# Designing a minibinder for an Azospirillum flagellar protein

The starting design is a 94-residue minibinder that lays its second helix against the target, a flagellar protein from Azospirillum.

Target sequence: MPLKFVLRPNEKVIINGAVIGAGDRPGSFFLYNTANFLRGREVLKEEQIDCIEKKLYFVIQLVYIFPEDTELNLQRFSSILEETRAARPDAVKALGEIEQLVIARNYYRALKICRKMFKGGVEVPDDAVSAESES

Starting binder: SSLRDWRVEVLNVLAVFGRDPSSEEDRDLVVSLTAGRLGISSRALRDALERAHRRGKKFVVALSNRRTGEAKFYPFSSEEDAERAAERLRRALQ

Co-folded model of the target and the binder:
Amino acid sequence: MPLKFVLRPNEKVIINGAVIGAGDRPGSFFLYNTANFLRGREVLKEEQIDCIEKKLYFVIQLVYIFPEDTELNLQRFSSILEETRAARPDAVKALGEIEQLVIARNYYRALKICRKMFKGGVEVPDDAVSAESES
Amino acid sequence: SSLRDWRVEVLNVLAVFGRDPSSEEDRDLVVSLTAGRLGISSRALRDALERAHRRGKKFVVALSNRRTGEAKFYPFSSEEDAERAAERLRRALQ
Repeated sequence: MPLKFVLRPNEKVIINGAVIGAGDRPGSFFLYNTANFLRGREVLKEEQIDCIEKKLYFVIQLVYIFPEDTELNLQRFSSILEETRAARPDAVKALGEIEQLVIARNYYRALKICRKMFKGGVEVPDDAVSAESES
Repeated sequence: SSLRDWRVEVLNVLAVFGRDPSSEEDRDLVVSLTAGRLGISSRALRDALERAHRRGKKFVVALSNRRTGEAKFYPFSSEEDAERAAERLRRALQ
């Protein structure tokens, strides 16, 4: 049931907007409740936004990790999604999938799809800090 | 913009620019996430925290508007003074 994850000293996780890092030593942790979980390497920083696809990722990220502002950030998402459709007519299928996932409140899956639409700023999702079922 | 779009938050300067941040990347991440939570510019937040840090101020009260991104920053030497100022601002917004 609980999610196990490991943090190295250079690693961070974001849990419901709180930024958690290990101190000077690696740590093993359990997350006993469902939460909006994102690894620091999956976070796009505002300074890294240089294209519309990153802008879309950034707003989905805000919706995901800051649930107290969901209404405001979903309004921003809708506006940026339309802008992205206009800029990327070749990506209509992926953008449709992102929209359906956001409507379904599956924000992490939407982030993963959006991540495939750009390069840089965000690393490929890494499950190295996920719970290990054997060992 | 609506008064309910305004938020008041007390920020710890040492959590961002303390003597033990592990790297500039960690600082950039914390600033970016904090600015995102407040709905304001990462650059504006970084600049305000850097100014406070240079002045030896340990706390910043951020008055921010989530809808517009407007922000005002008030530095303090003590948490008690910052919390008192934050409470005065919160009452003014009600």

Along that helix, binder D26 forms a salt bridge with target K12, and L29 rests against target K12 and V43. Binder D28 and S32 lie against target K45, L33 meets target I14 and V43, and R37 leans on target F66. Beyond the helix, binder S42 hydrogen-bonds to target E46, while binder R7 and R66 both pair with target D69.

All structures and binding effects here are model predictions, so experiments might show something different. Each variant is made from the best design so far, called the reference, and compared with it.

## Helix 2 and its flanking contacts

Problem: What happens when L33K puts a lysine into helix 2?

Solution: The variant ranks far lower and is set aside. Binder L33 sits against the hydrophobic target residues I14 and V43, whereas the lysine variant has no reliably predicted pose. The likely cost is that of placing a charge among nonpolar side chains.

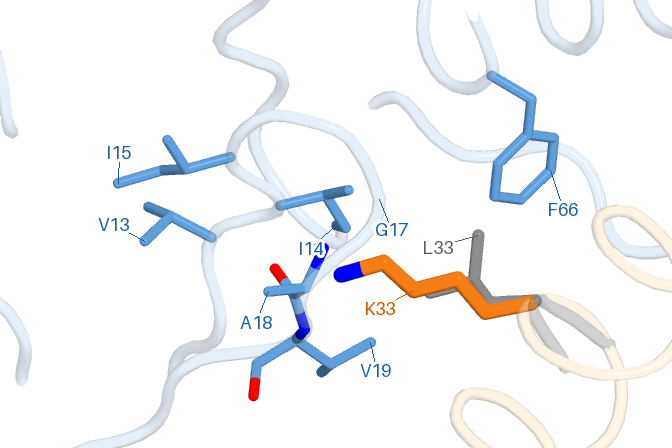
L33K laid onto the earlier pose, with the old side chain gray, the new one orange, and target residues including I14, V19 and F66 blue. Throughout, dashed lines are the polar contacts of just the one model drawn; the description keeps to bonds found in a majority of the models.

Problem: How does the loop mutation R66V fare?

Solution: It is computed to be favorable and becomes the reference. Valine keeps the contact with target L72 but gives up arginine's salt bridge to D69 and backbone hydrogen bond to R76. Elsewhere, binder V30 reaches target V19, the G36 backbone bonds to target R76, and R37 pairs with target D69, although L33 leaves target I14 and S42 fits less closely against target E46. The smaller side chain may let helix 2 settle differently.

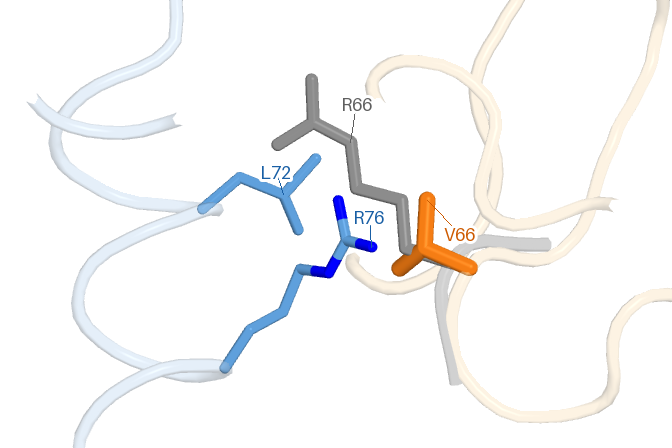
R66V beside target L72 and R76, with the old binder laid onto the new pose.

Problem: What does S42D do in helix 3?

Solution: It ranks lower, so serine stays. Binder S42 hydrogen-bonds to target E46 and E47. Aspartate loses those bonds and brings a negative charge close to both glutamates, which probably repel it.

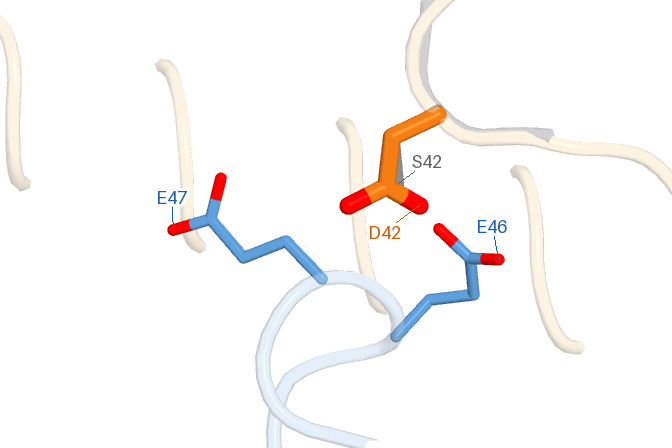
S42D next to target E46 and E47.

Problem: What comes of pairing E9L in strand 1 with K72E in strand 3?

Solution: The pair ranks higher, and both mutations are carried forward. Neither position touches the target steadily before or after, yet binder L33 gains contact with target I65 and F66. Any effect appears indirect, and it cannot be assigned to either mutation alone.

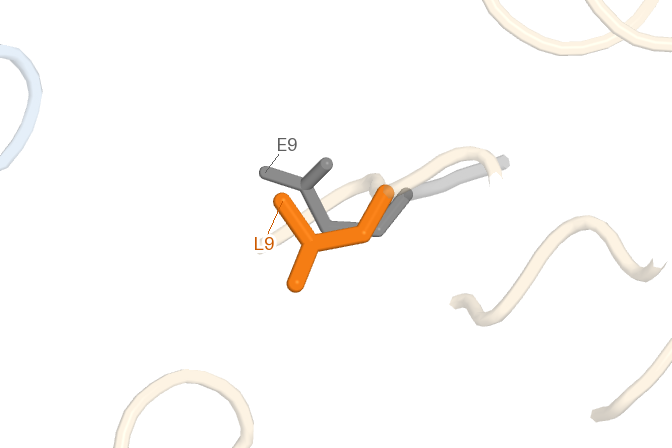
E9L, with no target residue near enough to draw.

## Along helix 2 and across to strand 1

Problem: How does the binder respond to R4H in a loop together with L33G in helix 2?

Solution: The combination is computed to be strongly unfavorable and is dropped. In the reference, binder R4 only grazes target L72 and Q75, while L33 nestles against target I65 and F66. The variant cannot be placed with confidence. Glycine removes a hydrophobic side chain and tends to loosen helices, making it a plausible cause, though R4H may contribute.

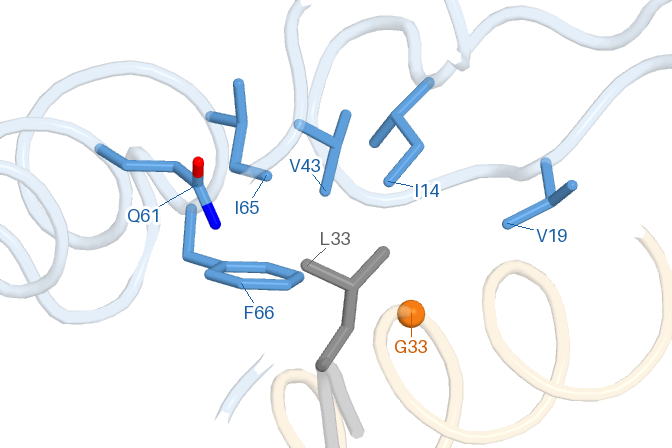
L33G among target I14, V19, V43, Q61, I65 and F66.

Problem: What if R37E reverses a charge on helix 2?

Solution: The design ranks far lower, and arginine is retained. Binder R37 lies against target F66 and forms salt bridges with E68 and D69. With glutamate, no dependable pose emerges, presumably because an acid now faces two acids.

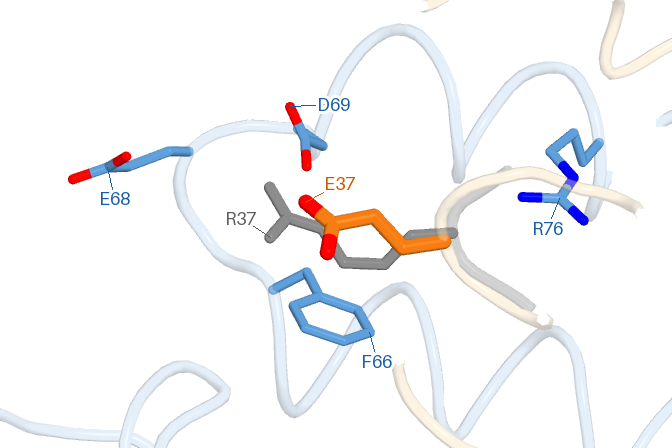
R37E near target F66, E68, D69 and R76.

Problem: How do D26G in helix 2 and G39S in the following loop fare together?

Solution: They are computed to be highly unfavorable, and neither is kept. Binder D26 pairs with target K12, while G39 just brushes target R76. The variant's placement is uncertain. Losing the salt bridge could matter, as could losing glycine's backbone freedom in the loop, but this pair does not separate the two.

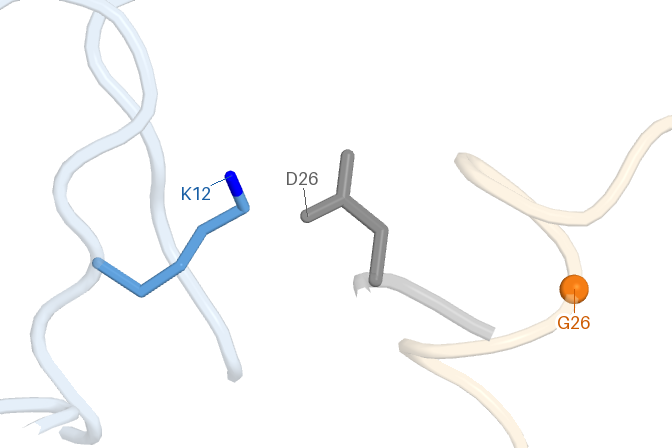
D26G laid onto the earlier pose beside target K12.

Problem: What is the effect of adding a small side chain to helix 2 with G36S?

Solution: This variant ranks far below the reference, which stands. The backbone of binder G36 hydrogen-bonds to target R76. Serine instead touches target F58, and binder L33 loses target I65 and F66. A like-charge approach between binder D28 and target E47 also disappears, evidently without compensating. The helix may sit too close here to accept a side chain.

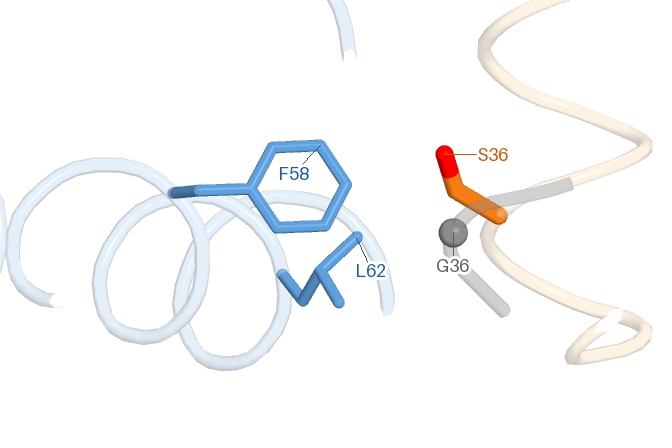
G36S beside target F58 and L62.

Problem: What follows when R7Q removes a charge from strand 1?

Solution: The mutation is computed to be favorable and joins the reference. Arginine's salt bridge with target D69 gives way to a glutamine hydrogen bond, with added packing against target L72. Since binder R37 already pairs with D69, a neutral side chain that serves both polar and nonpolar neighbors may suit this spot better.

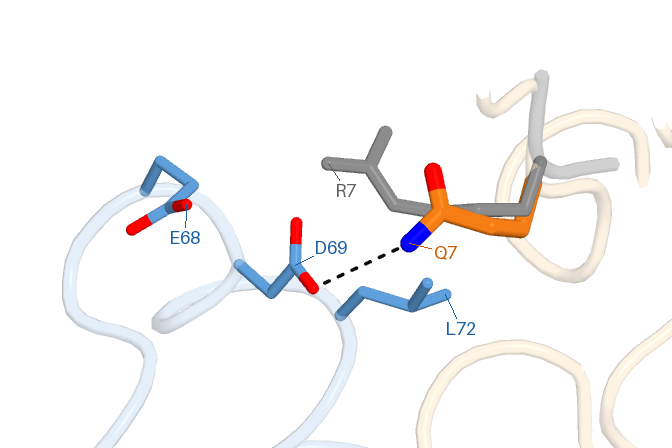
R7Q with target E68, D69 and L72.

Problem: How does a large aromatic ring fare in helix 2, as G36W?

Solution: It ranks far lower, and glycine remains. Where binder G36 offers a backbone hydrogen bond to target R76, tryptophan yields no trustworthy pose. Taken with G36S, this suggests there is little room for a side chain, small or large.

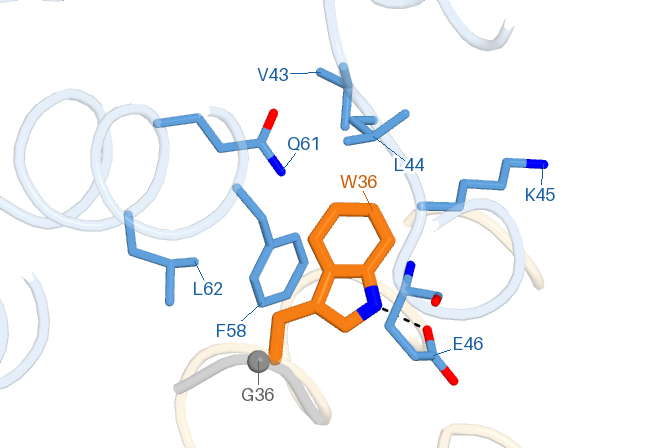
G36W amid target residues including V43, K45, F58, Q61 and L62.

Problem: What does R37N, a neutral substitution in helix 2, do?

Solution: It is computed to be very unfavorable and is discarded. Arginine spans target F66, E68 and D69, but the asparagine variant finds no clear position. Like glutamate, asparagine lacks both the length and the positive charge that this site seems to need.

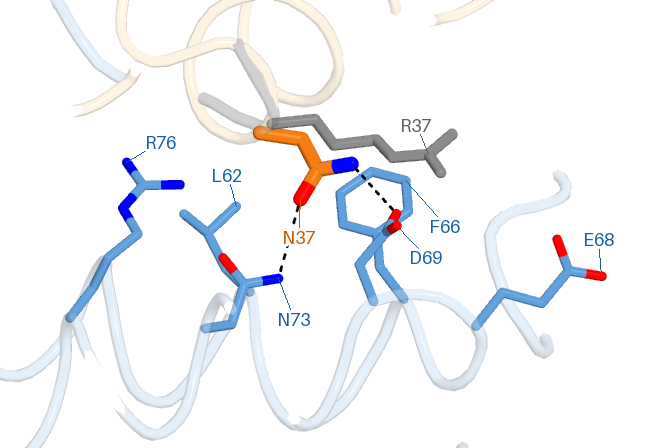
R37N near target residues including F66, E68, D69 and R76.

## Helices 1 and 3

Problem: What happens when L14P introduces proline into helix 1?

Solution: The ranking is essentially unchanged, and the reference keeps leucine. Neither residue has a steady target contact, although binder D26 loses its close packing against target K12. Proline often disrupts helices, and the contacts do not explain why it is tolerated here.

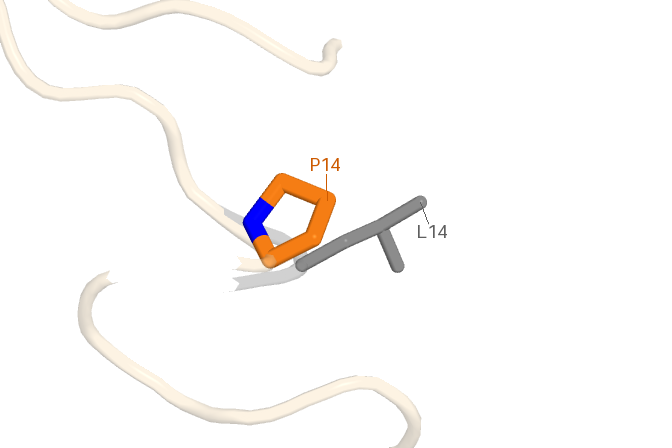
L14P, with no target residue within drawing range.

Problem: How does H53Y in helix 3 compare?

Solution: It ranks about level with the reference and is not adopted. Neither histidine nor tyrosine engages the target consistently, which fits a neutral result.

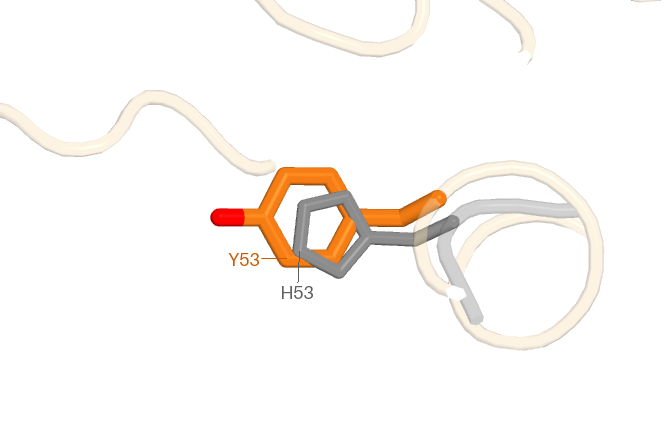
H53Y, with no target residue close enough to show.

## The loops and the face of helix 2

Problem: What do I40N and S41Y do together in the loop before helix 3?

Solution: The pair ranks far lower and is left behind. Binder I40 and S41 make only glancing contact with target E46, yet the variant has no convincing pose. Such light contacts do not explain the drop. Either mutation might alter the loop that positions binder S42.

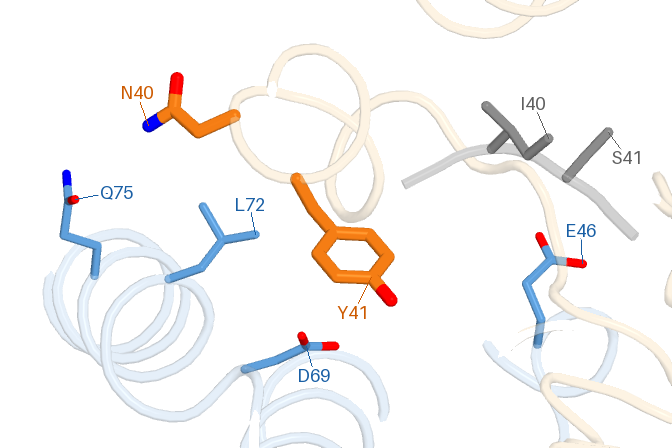
I40N and S41Y laid onto the earlier pose, with target E46, D69, L72 and Q75.

Problem: What if V66Y enlarges the loop side chain?

Solution: The change is computed to be unfavorable, so valine stays. Both residues rest against target L72 and R76, but with tyrosine, binder Q7 loses its hydrogen bond to target D69 and L33 loses target F66. Valine outranks both arginine and tyrosine, suggesting that a compact side chain lets the rest of the interface fit.

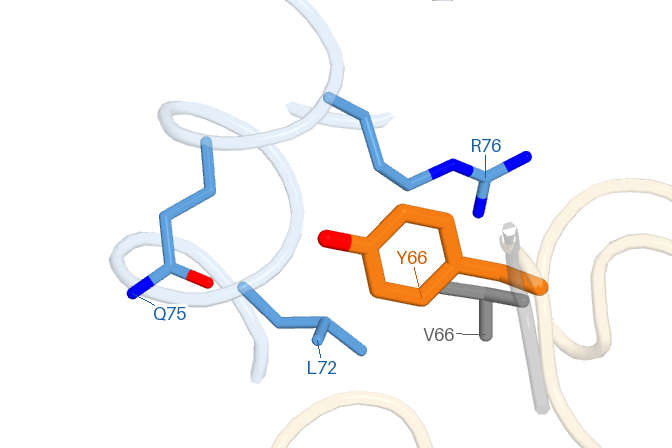
V66Y against target L72, Q75 and R76.

Problem: What is the result of trimming a helix 2 side chain with L33A?

Solution: Alanine ranks lower and is not kept. It still touches target F66 but no longer reaches I65, while binder R37 gains packing against target E68. The penalty is milder than for L33K or the pair containing L33G, consistent with a site that prefers a nonpolar side chain of leucine's reach.

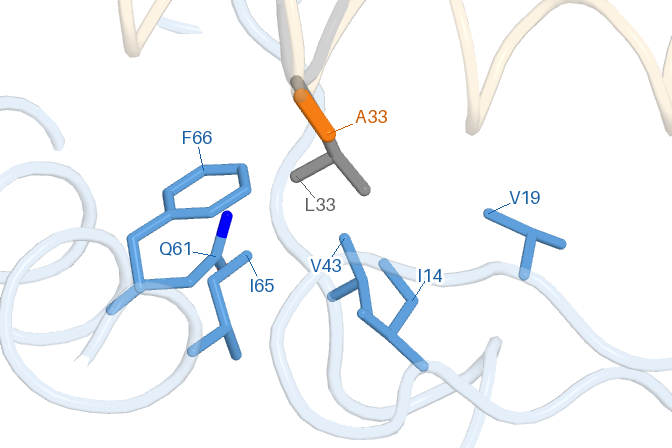
L33A among target residues including V43, I65 and F66.

Problem: How does G39Y fare in the loop after helix 2?

Solution: It is computed to be strongly unfavorable, leaving the reference as it is. Binder G39 scarcely meets target R76, and the tyrosine variant cannot be positioned reliably. The loop may need glycine's flexibility or small size, which would also fit the earlier pair containing G39S.

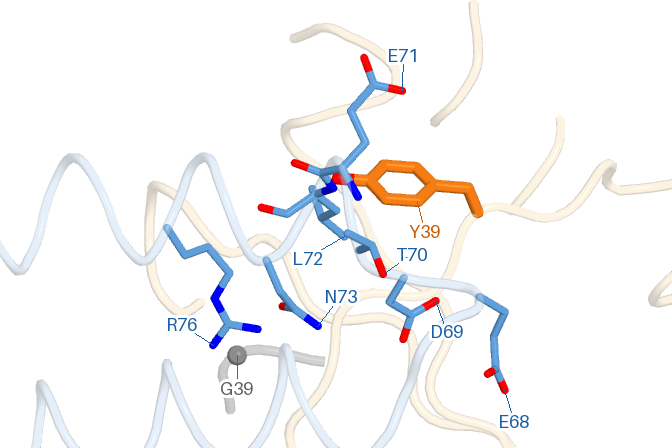
G39Y laid onto the earlier pose, near target residues including D69, L72, N73 and R76.

Problem: What happens when D26L makes a helix 2 position nonpolar?

Solution: The variant ranks far lower, and aspartate is retained. The salt bridge to target K12 disappears, and leucine finds no steady partner. The binder shifts, separating its Q7 from target L72, its L33 from target F66, and its V66 from target R76. The charge pair therefore seems to help hold the whole interface in register.

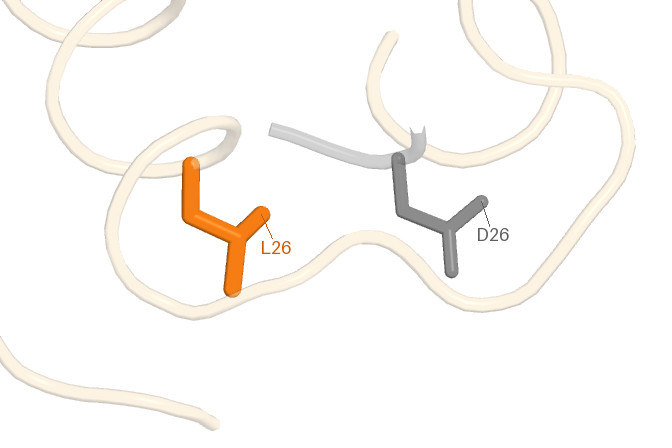
D26L with the old binder laid onto the new pose and no target residue near enough to draw.

## The whole interface

The best design carries R7Q, E9L, R66V and K72E. It ranks far higher than the start, and its interface is predicted with confidence.

Final binder: SSLRDWQVLVLNVLAVFGRDPSSEEDRDLVVSLTAGRLGISSRALRDALERAHRRGKKFVVALSNVRTGEAEFYPFSSEEDAERAAERLRRALQ

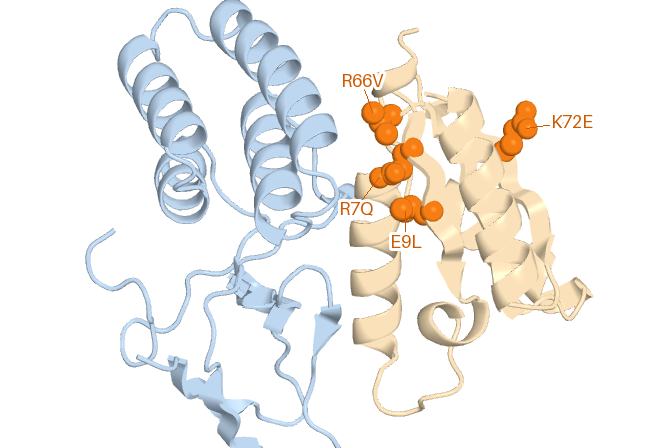
The final complex, with the target pale blue, the binder pale orange, and side chains that differ from the start as orange spheres.

The predictions favor a binder whose second helix presents a hydrophobic middle between two charged ends. Binder L29, V30 and L33 cover target V43, V19, I65 and F66, with leucine preferred over the alternatives tried at position 33. At one end, acidic D26 pairs with target K12. At the other, the long, positive R37 lies along target F66 and reaches E68 and D69.

Around that helix, the predictions favor modest, uncharged side chains: serine at binder position 42 to hydrogen-bond with target E46, glutamine at 7 to meet target D69 and L72, and valine at 66 against target L72 and R76. Glycine is preferred at binder position 36, whose backbone bonds to target R76, and at 39 in the adjoining loop.

For predicted binding, the changes to avoid are charging or shrinking binder L33, removing the charge of D26 or R37, adding side chains at 36 or 39, and putting bulk at 66. Acidic residues facing target E46 and E47 or E68 and D69 are also disfavored, as is the binder loop pair I40N and S41Y.